# Reading a nanobody interface on a sliding clamp: questions and predictions

## The sequences and the site

The target is the C-terminal domain-containing protein of a cyanobacterial DNA polymerase III beta sliding clamp, part of the ring that holds the polymerase on DNA. The binder is a nanobody.

Target sequence: MIPKQSETSFSIDRLCLLSAIERVALLSAKESRMVKISIGQKNLTVSTEGKDIGSGKESVEIESLEGEPMDLAFNIKYLTDILRTTGSSKVCFLANKPLSPVIVRPDGAEKTIFLVVPMQPRA

Starting nanobody sequence: QVQLVESGGGLVQSGDSLRLSCTASGRDSIIQTMGWYRQAPGKRRELVADIDLYDDPNYADSVKGRFTISRDNTKDTVYLQMNSLKPEDTAVYYCNALFVEDPNEYWGKGTQVTVSS

This is the structural model for those sequences.
């Protein structure tokens, strides 16, 4: 069952997000499976999981943040595959709790949604 | 109550292979990530390999090319095929699991792997 209501939602340019993820992943000193996304009011920040290395970090503008800022992490390959597959210029993210599945909805796609389970950074 | 049960450890010679398995039970939720850590005497526990629900594996540099991780989601089981074993692979191997929507890490009791020269 897909929730109709989310605690946090925003829209973002698909190619801007995809390119940011690809650049951050490519520039990481360590090969990373995971991308971190820190969602702010007007921007989100994309980074890799390596905290002690000189990994890349990029900010991308977002639109229409509703709810509270939050931090999420995703499998890079799975998220980039979703972003490459849709043809929409923008995608909407709808998130509830940090570890719950996140809805990615391409703008203008009448019935297409994707569910992405966030990754949990290891303690 | 979550239980992780390892099997497949033992004593082998350098160059031999072993296959470890770990089965998770006691919870109905989806396993986000399962994998293996190891701890040799006097050393810190270290990640060996893990694999997420998208079948995307991650390996420690010391085992790449020699070890292969896989998972069977129908059985909530993870496997570690260990080839070309070396004495430095000697350790207790612990199964680890993370479940979707659960912040806790869960650990098995460990299985001993001993590789002699």
């Amino acid at each position: 069952m897909i929730p109709k209501q989310s605690e946090t939602s925003f829209s973002i340019d698909r190619l801007c997000l995809l390119s940011a993820i690809e650049r951050v992943a490519l520039l990481s000193a360590k090969e990373s499976r995971m991308v971190k996304i820190s969602i702010g009011q007007k921007n989100l920040t994309v980074s890799t999981e390596g905290k002690d290395i000189g990994s890349g970090k990029e900010s991308v503008e977002i639109e229409s943040l509703e709810g509270e800022p939050m931090d999420l992490a995703f499998n890079i390959k799975y998220l980039t595959d979703i972003l490459r597959t849709t043809g929409s210029s923008k995608v909407c993210f709808l998130a509830n709790k940090p570890l719950s599945p996140v809805i990615v909805r391409p703008d203008g796609a009448e019935k297409t949604i994707f569910l992405v389970v966030p990754m949990q950074p290891r303690a | 109550q979550v239980q992780l049960v390892e099997s497949g450890g033992g004593l082998v010679q350098s160059g031999d292979s072993l296959r470890l398995s770990c089965t998770a039970s006691g919870r109905d939720s989806i396993i986000q990530t399962m994998g293996w850590y190891r701890q040799a005497p006097g050393k810190r526990r270290e990640l060996v390999a893990d694999i997420d629900l998208y079948d995307d594996p991650n390996y420690a540099d010391s085992v790449k090319g020699r070890f292969t991780i896989s998972r069977d989601n129908t059985k909530d089981t993870v496997y570690l095929q260990m080839n070309s074993l070396k004495p430095e692979d000697t350790a207790v191997y612990y199964c680890n699991a993370l479940f979707v929507e659960d912040p806790n890490e869960y650990w098995g009791k460990g299985t001993q792997v001993t590789v002699s020269s």

Residues are numbered sequentially along each chain. All structures and binding changes described here are computed, and no measurement has confirmed them.

The target offers mainly loop residues (E31, R33, L99 to P101, V117 to A123), joined by N75 and V116 from strands and K77 and Y78 from helices. Positive charges at R33, K77 and R122 sit among nonpolar residues such as L99 and V117.

In the starting model, the nanobody's CDR2 supplies acids: D50 forms salt bridges with the target's R33 and R122, D56 forms one with K77, and D52 packs against R33 and hydrogen-bonds to N75. Y54 lies against N75 and Y78. In CDR3, V100 packs on V117, E101 hydrogen-bonds to S100, P103 covers L99, and E105 pairs with R122.

Each mutant is compared with the working design, meaning the best so far. Substitutions are carried forward only when the mutant is predicted to improve on it.

## CDR3 near Q120, CDR2 near R33

Does the L98->Y mutant bind the target less well than the working design?

Prediction: No, it binds better, and Y98 is carried forward. L98, in CDR3, only grazes the target's Q120 and R122, whereas Y98 packs against Q120. The binder's Q32 also gains a side-chain hydrogen bond to the backbone of P118. A likely reason is that the larger aromatic side chain covers more of Q120.

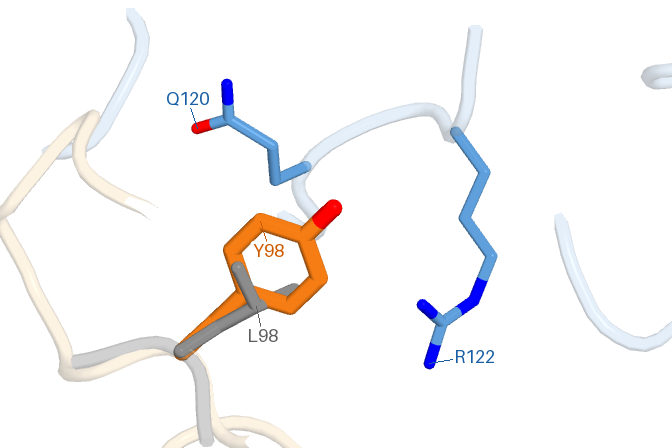
Close-up of L98->Y beside the target's Q120 and R122, with the old side chain gray, the new one orange and target residues blue. In every panel, a dashed line is a polar contact in that particular model; the text goes by what most predictions agree on, which may be fewer bonds.

Is the N58->L mutant, in CDR2, a downgrade from the working design?

Prediction: No, an upgrade, so L58 joins Y98 in the working design. N58 makes only slight contact with the target's R33, while L58 packs against E31. Leucine cannot pair with E31's charge, so the gain probably comes from closer side-chain packing.

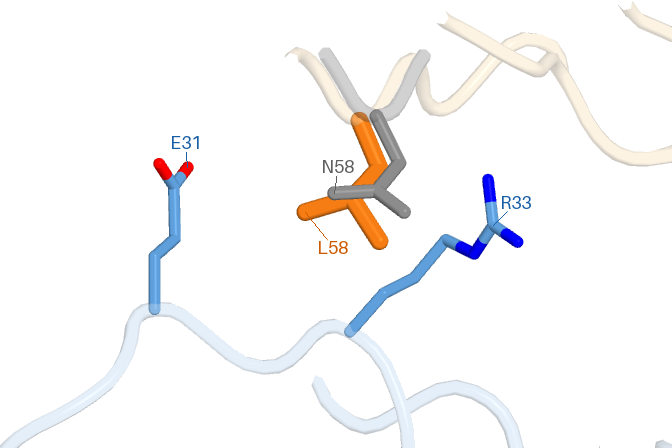
Close-up of N58->L with the target's E31 and R33.

## Y54 in CDR2 and E101 in CDR3

After Y54->I, how well does this binder bind?

Prediction: Probably less well than before, so Y54 stays. Y54 packs on the target's N75 and Y78, and its side chain hydrogen-bonds to the backbone of V117. I54 keeps the packing but loses that bond, which isoleucine's nonpolar side chain cannot make. This loss is the likely reason.

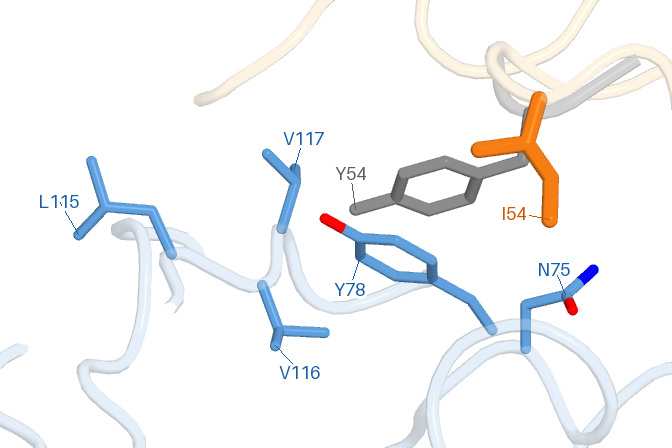
Close-up of Y54->I with the target's N75, Y78, L115, V116 and V117.

Label the E101->L mutant as gain, loss or neutral with respect to binding.

Prediction: Loss, and a large one; E101 is retained. E101 hydrogen-bonds to the target's S100 and packs on S100 and P101. The model does not place L101 reliably, so its contacts are unknown. Leucine has no polar group to replace the bond to S100, which may explain the drop.

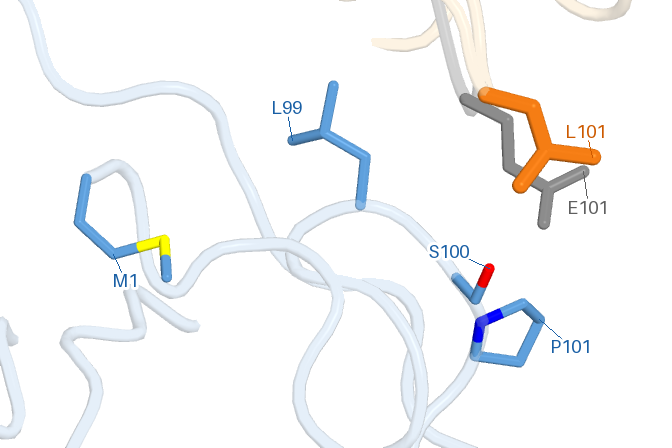
Close-up of E101->L with the target's M1, L99, S100 and P101.

Compare the mutant carrying Y54->N, P57->R and D102->Y with the working design: which binds the target more tightly?

Prediction: The working design does, by a wide margin, and none of the three substitutions is kept. Y54 has the contacts already described; P57 lightly touches the target's R33, and D102 lightly touches L99 and Q120. The mutant's placement is too uncertain to say what replaces them. R57 would bring a positive charge near R33, a plausible problem, but this mutant cannot apportion the blame.

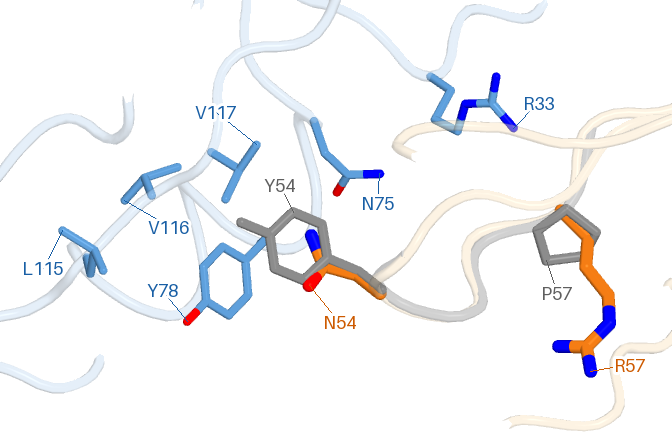
Close-up of Y54->N and P57->R, laid onto the earlier design's pose, with the target's R33, N75, Y78, L115, V116 and V117.

Does the Y54->F mutant bind the target less well than the working design?

Prediction: Yes, much less well, so tyrosine remains. Phenylalanine keeps the aromatic ring but lacks the hydroxyl, so it cannot supply the side-chain hydrogen bond to V117's backbone. That is a reasonable inference for the loss, though F54 has no reliable modelled position, and its contacts cannot explain why it fares worse than I54.

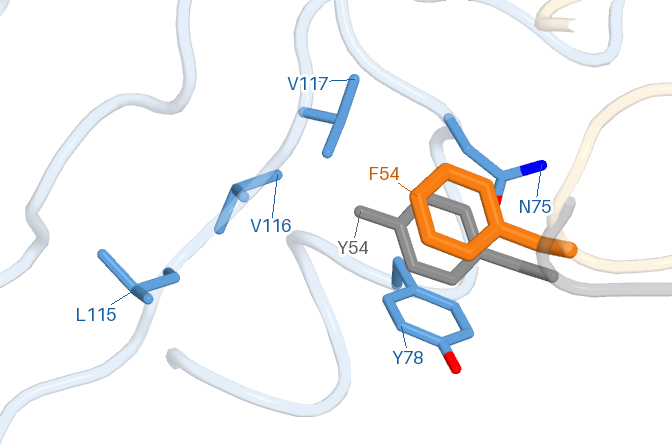
Close-up of Y54->F with the target's N75, Y78, L115, V116 and V117.

Should the Y54->M mutant be considered a downgrade from the working design?

Prediction: Yes, a severe downgrade, and Y54 stays. M54 still packs on the target's Y78 but loses both the packing on N75 and the hydrogen bond to V117's backbone. Methionine's side chain is flexible and lacks a hydroxyl, so it is probably a poor stand-in for tyrosine.

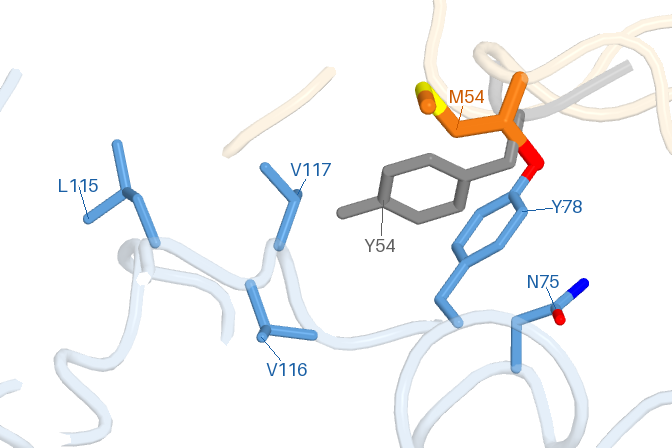
Close-up of Y54->M with the target's N75, Y78, L115, V116 and V117.

## T33 in CDR1, with D52, E101 and Y54

After T33->D, how well does this binder bind?

Prediction: Probably less well than before, so the binder keeps T33. T33 lightly touches the target's R33, M119 and R122; D33 still brushes both arginines but not M119. The backbone of the binder's D102 gains a hydrogen bond to Q120, while Y37 stops packing on R122. An acid near two arginines might look favorable, so charge alone does not explain this result.

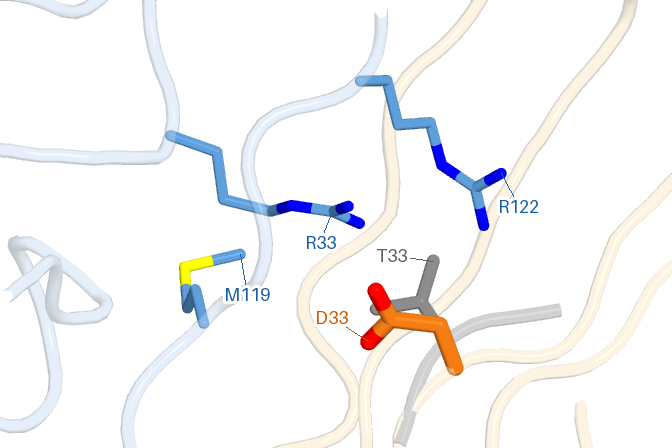
Close-up of T33->D with the target's R33, M119 and R122.

Label the D52->T mutant as gain, loss or neutral with respect to binding.

Prediction: Loss, again a large one; D52 is retained. D52 packs on the target's R33 and hydrogen-bonds to N75. T52 keeps the packing but not the bond, and L58 newly packing on R33 does not make up for it. Losing a negative charge beside R33 probably contributes.

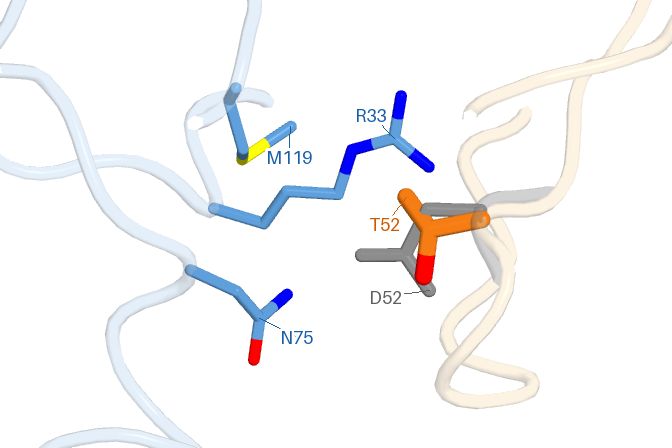
Close-up of D52->T with the target's R33, N75 and M119.

Compare the E101->F mutant with the working design: which binds the target more tightly?

Prediction: The working design does, by a wide margin, so E101 stays. As with leucine, phenylalanine cannot replace the hydrogen bond to the target's S100, and F101 has no dependable modelled position. Two nonpolar side chains of different shape are thus both strongly disfavored, which suggests that E101's polar character matters.

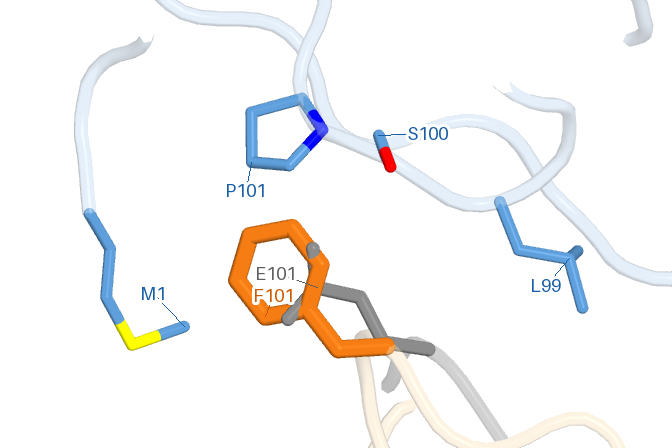
Close-up of E101->F with the target's M1, L99, S100 and P101.

Does the mutant with Y54->N alone bind the target less well than the working design?

Prediction: Yes, less well, and Y54 stays. N54 packs on the target's Y78 but loses contact with N75 and the bond to V117's backbone. Asparagine is polar but smaller than tyrosine, and probably reaches less of the site. The drop is milder than for the earlier triple mutant, suggesting that P57->R and D102->Y, between them, added to that loss.

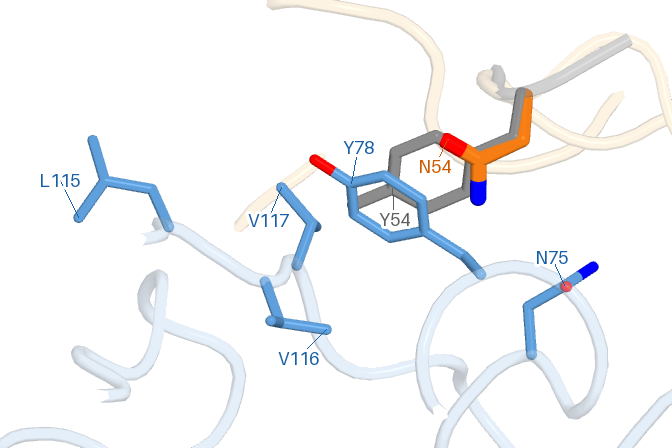
Close-up of Y54->N with the target's N75, Y78, L115, V116 and V117.

## Positions 32, 99 and 105

Is the mutant combining Q32->N in CDR1 with F99->Y and E105->Q in CDR3 a downgrade from the working design?

Prediction: No, an upgrade, and all three substitutions are carried forward. N32's side chain hydrogen-bonds to the backbone of the target's P118, where Q32 made only light contact. Y99 grazes Q120, which F99 did not steadily touch. Q105 gives up E105's salt bridge with R122 and packs on A123.

Elsewhere, Y98 gains a side-chain hydrogen bond to Q120's backbone but no longer packs on R122, and Y37 and N96 lose hydrogen bonds to R122. L47 now packs on R122, and D52 on M119. The contacts are partly exchanged rather than simply added, and the credit cannot be divided among the three.

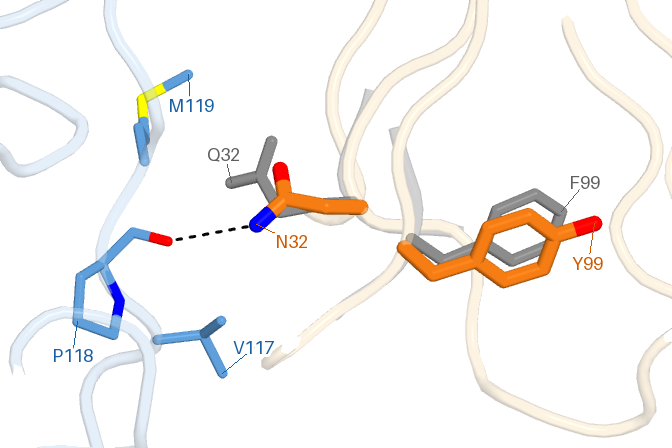
Close-up of Q32->N and F99->Y with the target's V117, P118 and M119.

## D52, Y54 and the CDR3 loop

After D52->P, how well does this binder bind?

Prediction: Probably far less well than before, so D52 stays. In the current model it packs on the target's R33 and M119, forms a salt bridge with R33 and hydrogen-bonds to N75. Proline's side chain has neither charge nor polar group, so it probably cannot replace those polar contacts. P52 itself is not confidently placed.

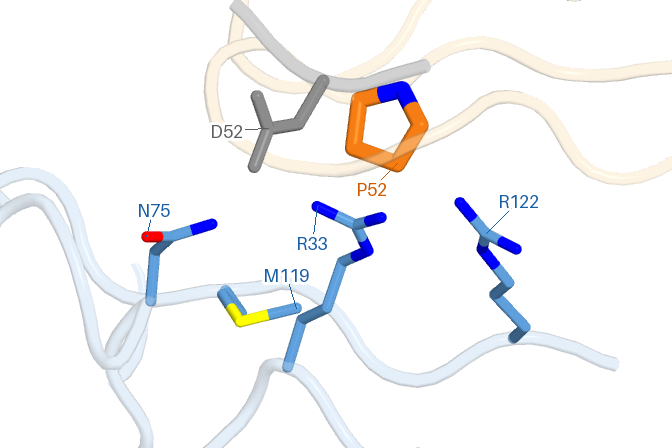
Close-up of D52->P with the target's R33, N75, M119 and R122.

Label the mutant with Y54->D, P57->N and Y99->W as gain, loss or neutral with respect to binding.

Prediction: Loss, and a large one; all three substitutions are dropped. Y54 has the most to lose, with its packing on the target's N75 and Y78 and its bond to V117's backbone. P57 and Y99 only graze R33 and Q120, respectively. Aspartate lacks tyrosine's aromatic ring, a plausible contributor, but the new contacts are unresolved and the three effects cannot be separated.

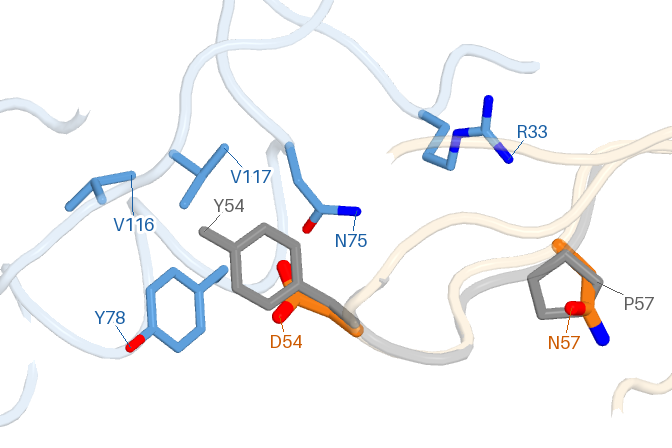
Close-up of Y54->D and P57->N, laid onto the earlier design's pose, with the target's R33, N75, Y78, V116 and V117.

Compare the mutant carrying Y99->G, E101->D and P103->I with the working design: which binds the target more tightly?

Prediction: The working design does, by a wide margin, and it keeps Y99, E101 and P103. Y99 grazes the target's Q120, E101 bonds to S100 and packs on S100 and P101, and P103 packs on L99. D101 keeps the negative charge on a shorter side chain, which may not reach as well. With no reliable view of the new contacts, the cause stays open.

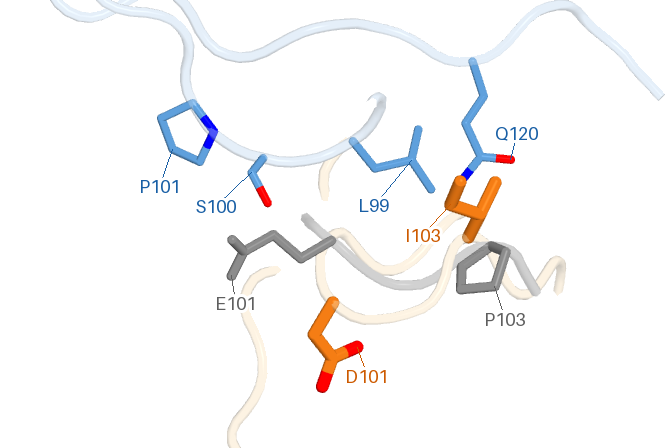
Close-up of P103->I and E101->D, laid onto the earlier design's pose, with the target's L99, S100, P101 and Q120.

## N32 in CDR1 and P103 in CDR3

Does the N32->L mutant bind the target less well than the working design?

Prediction: Yes, much less well, so N32 stays. L32 packs on the target's M119 and Q120, but the side-chain hydrogen bond to P118's backbone disappears, as does Y98's bond to the backbone of Q120. Leucine cannot make N32's polar contact, and the added packing apparently does not compensate.

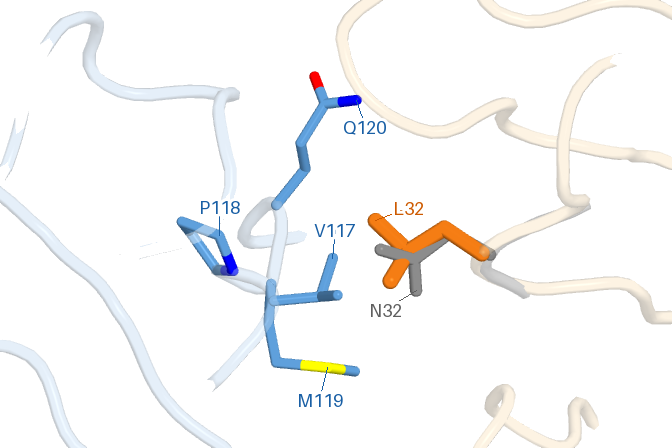
Close-up of N32->L with the target's V117, P118, M119 and Q120.

Should the P103->G mutant be considered a downgrade from the working design?

Prediction: Yes, a severe downgrade, and P103 is retained. P103 packs on the target's L99. Glycine has no side chain to cover that nonpolar residue and makes the loop more flexible, either of which could explain the loss. G103 is not reliably placed.

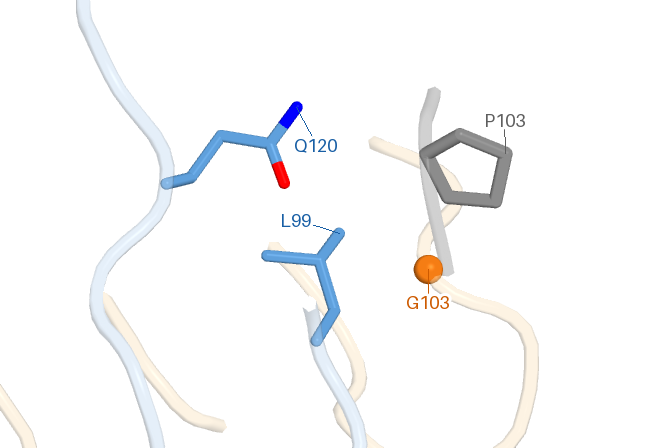
Close-up of P103->G with the target's L99 and Q120.

## The overall best and what this target wants

The overall best is the working design with Q32->N, N58->L, L98->Y, F99->Y and E105->Q. It is predicted to bind far better than the starting nanobody, though its modelled interface carries only moderate confidence.

Final nanobody sequence: QVQLVESGGGLVQSGDSLRLSCTASGRDSIINTMGWYRQAPGKRRELVADIDLYDDPLYADSVKGRFTISRDNTKDTVYLQMNSLKPEDTAVYYCNAYYVEDPNQYWGKGTQVTVSS

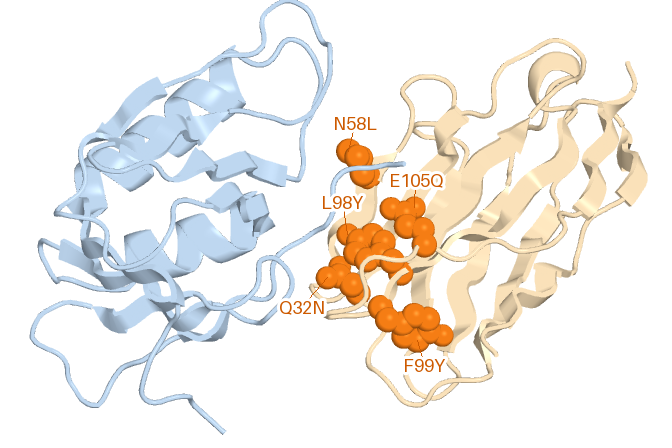
The whole final complex, with the target pale blue, the binder pale orange and the side chains that differ from the start shown as orange spheres.

The predictions favor a binder that matches both the charged and the nonpolar parts of this site. In CDR2, position 52 favors aspartate beside the target's R33 and N75; threonine and proline both fare far worse. Position 54 favors tyrosine, which combines packing with a hydrogen bond to V117's backbone. Isoleucine, phenylalanine, methionine and asparagine each fall short when tested alone. Position 58 favors leucine over asparagine.

In CDR3, position 101 favors glutamate near S100 and P101 over leucine or phenylalanine; aspartate was tried only in combination. Position 103 favors proline against L99 over glycine, while isoleucine was never isolated. Position 98 favors tyrosine over leucine near Q120. In CDR1, position 32 favors asparagine over leucine, but its advantage over glutamine is unproven because that substitution came with two others. The same doubt covers Y99 and Q105.

D50 and D56 also face the target's basic residues and look worth keeping, although neither was varied. What the predictions advise against is trading a polar side chain that bonds to the target for a nonpolar one, as at 32, 52 and 101, or removing the side chain over L99. Nor is an extra acid near the arginines a sure gain: aspartate at position 33 is predicted to weaken binding.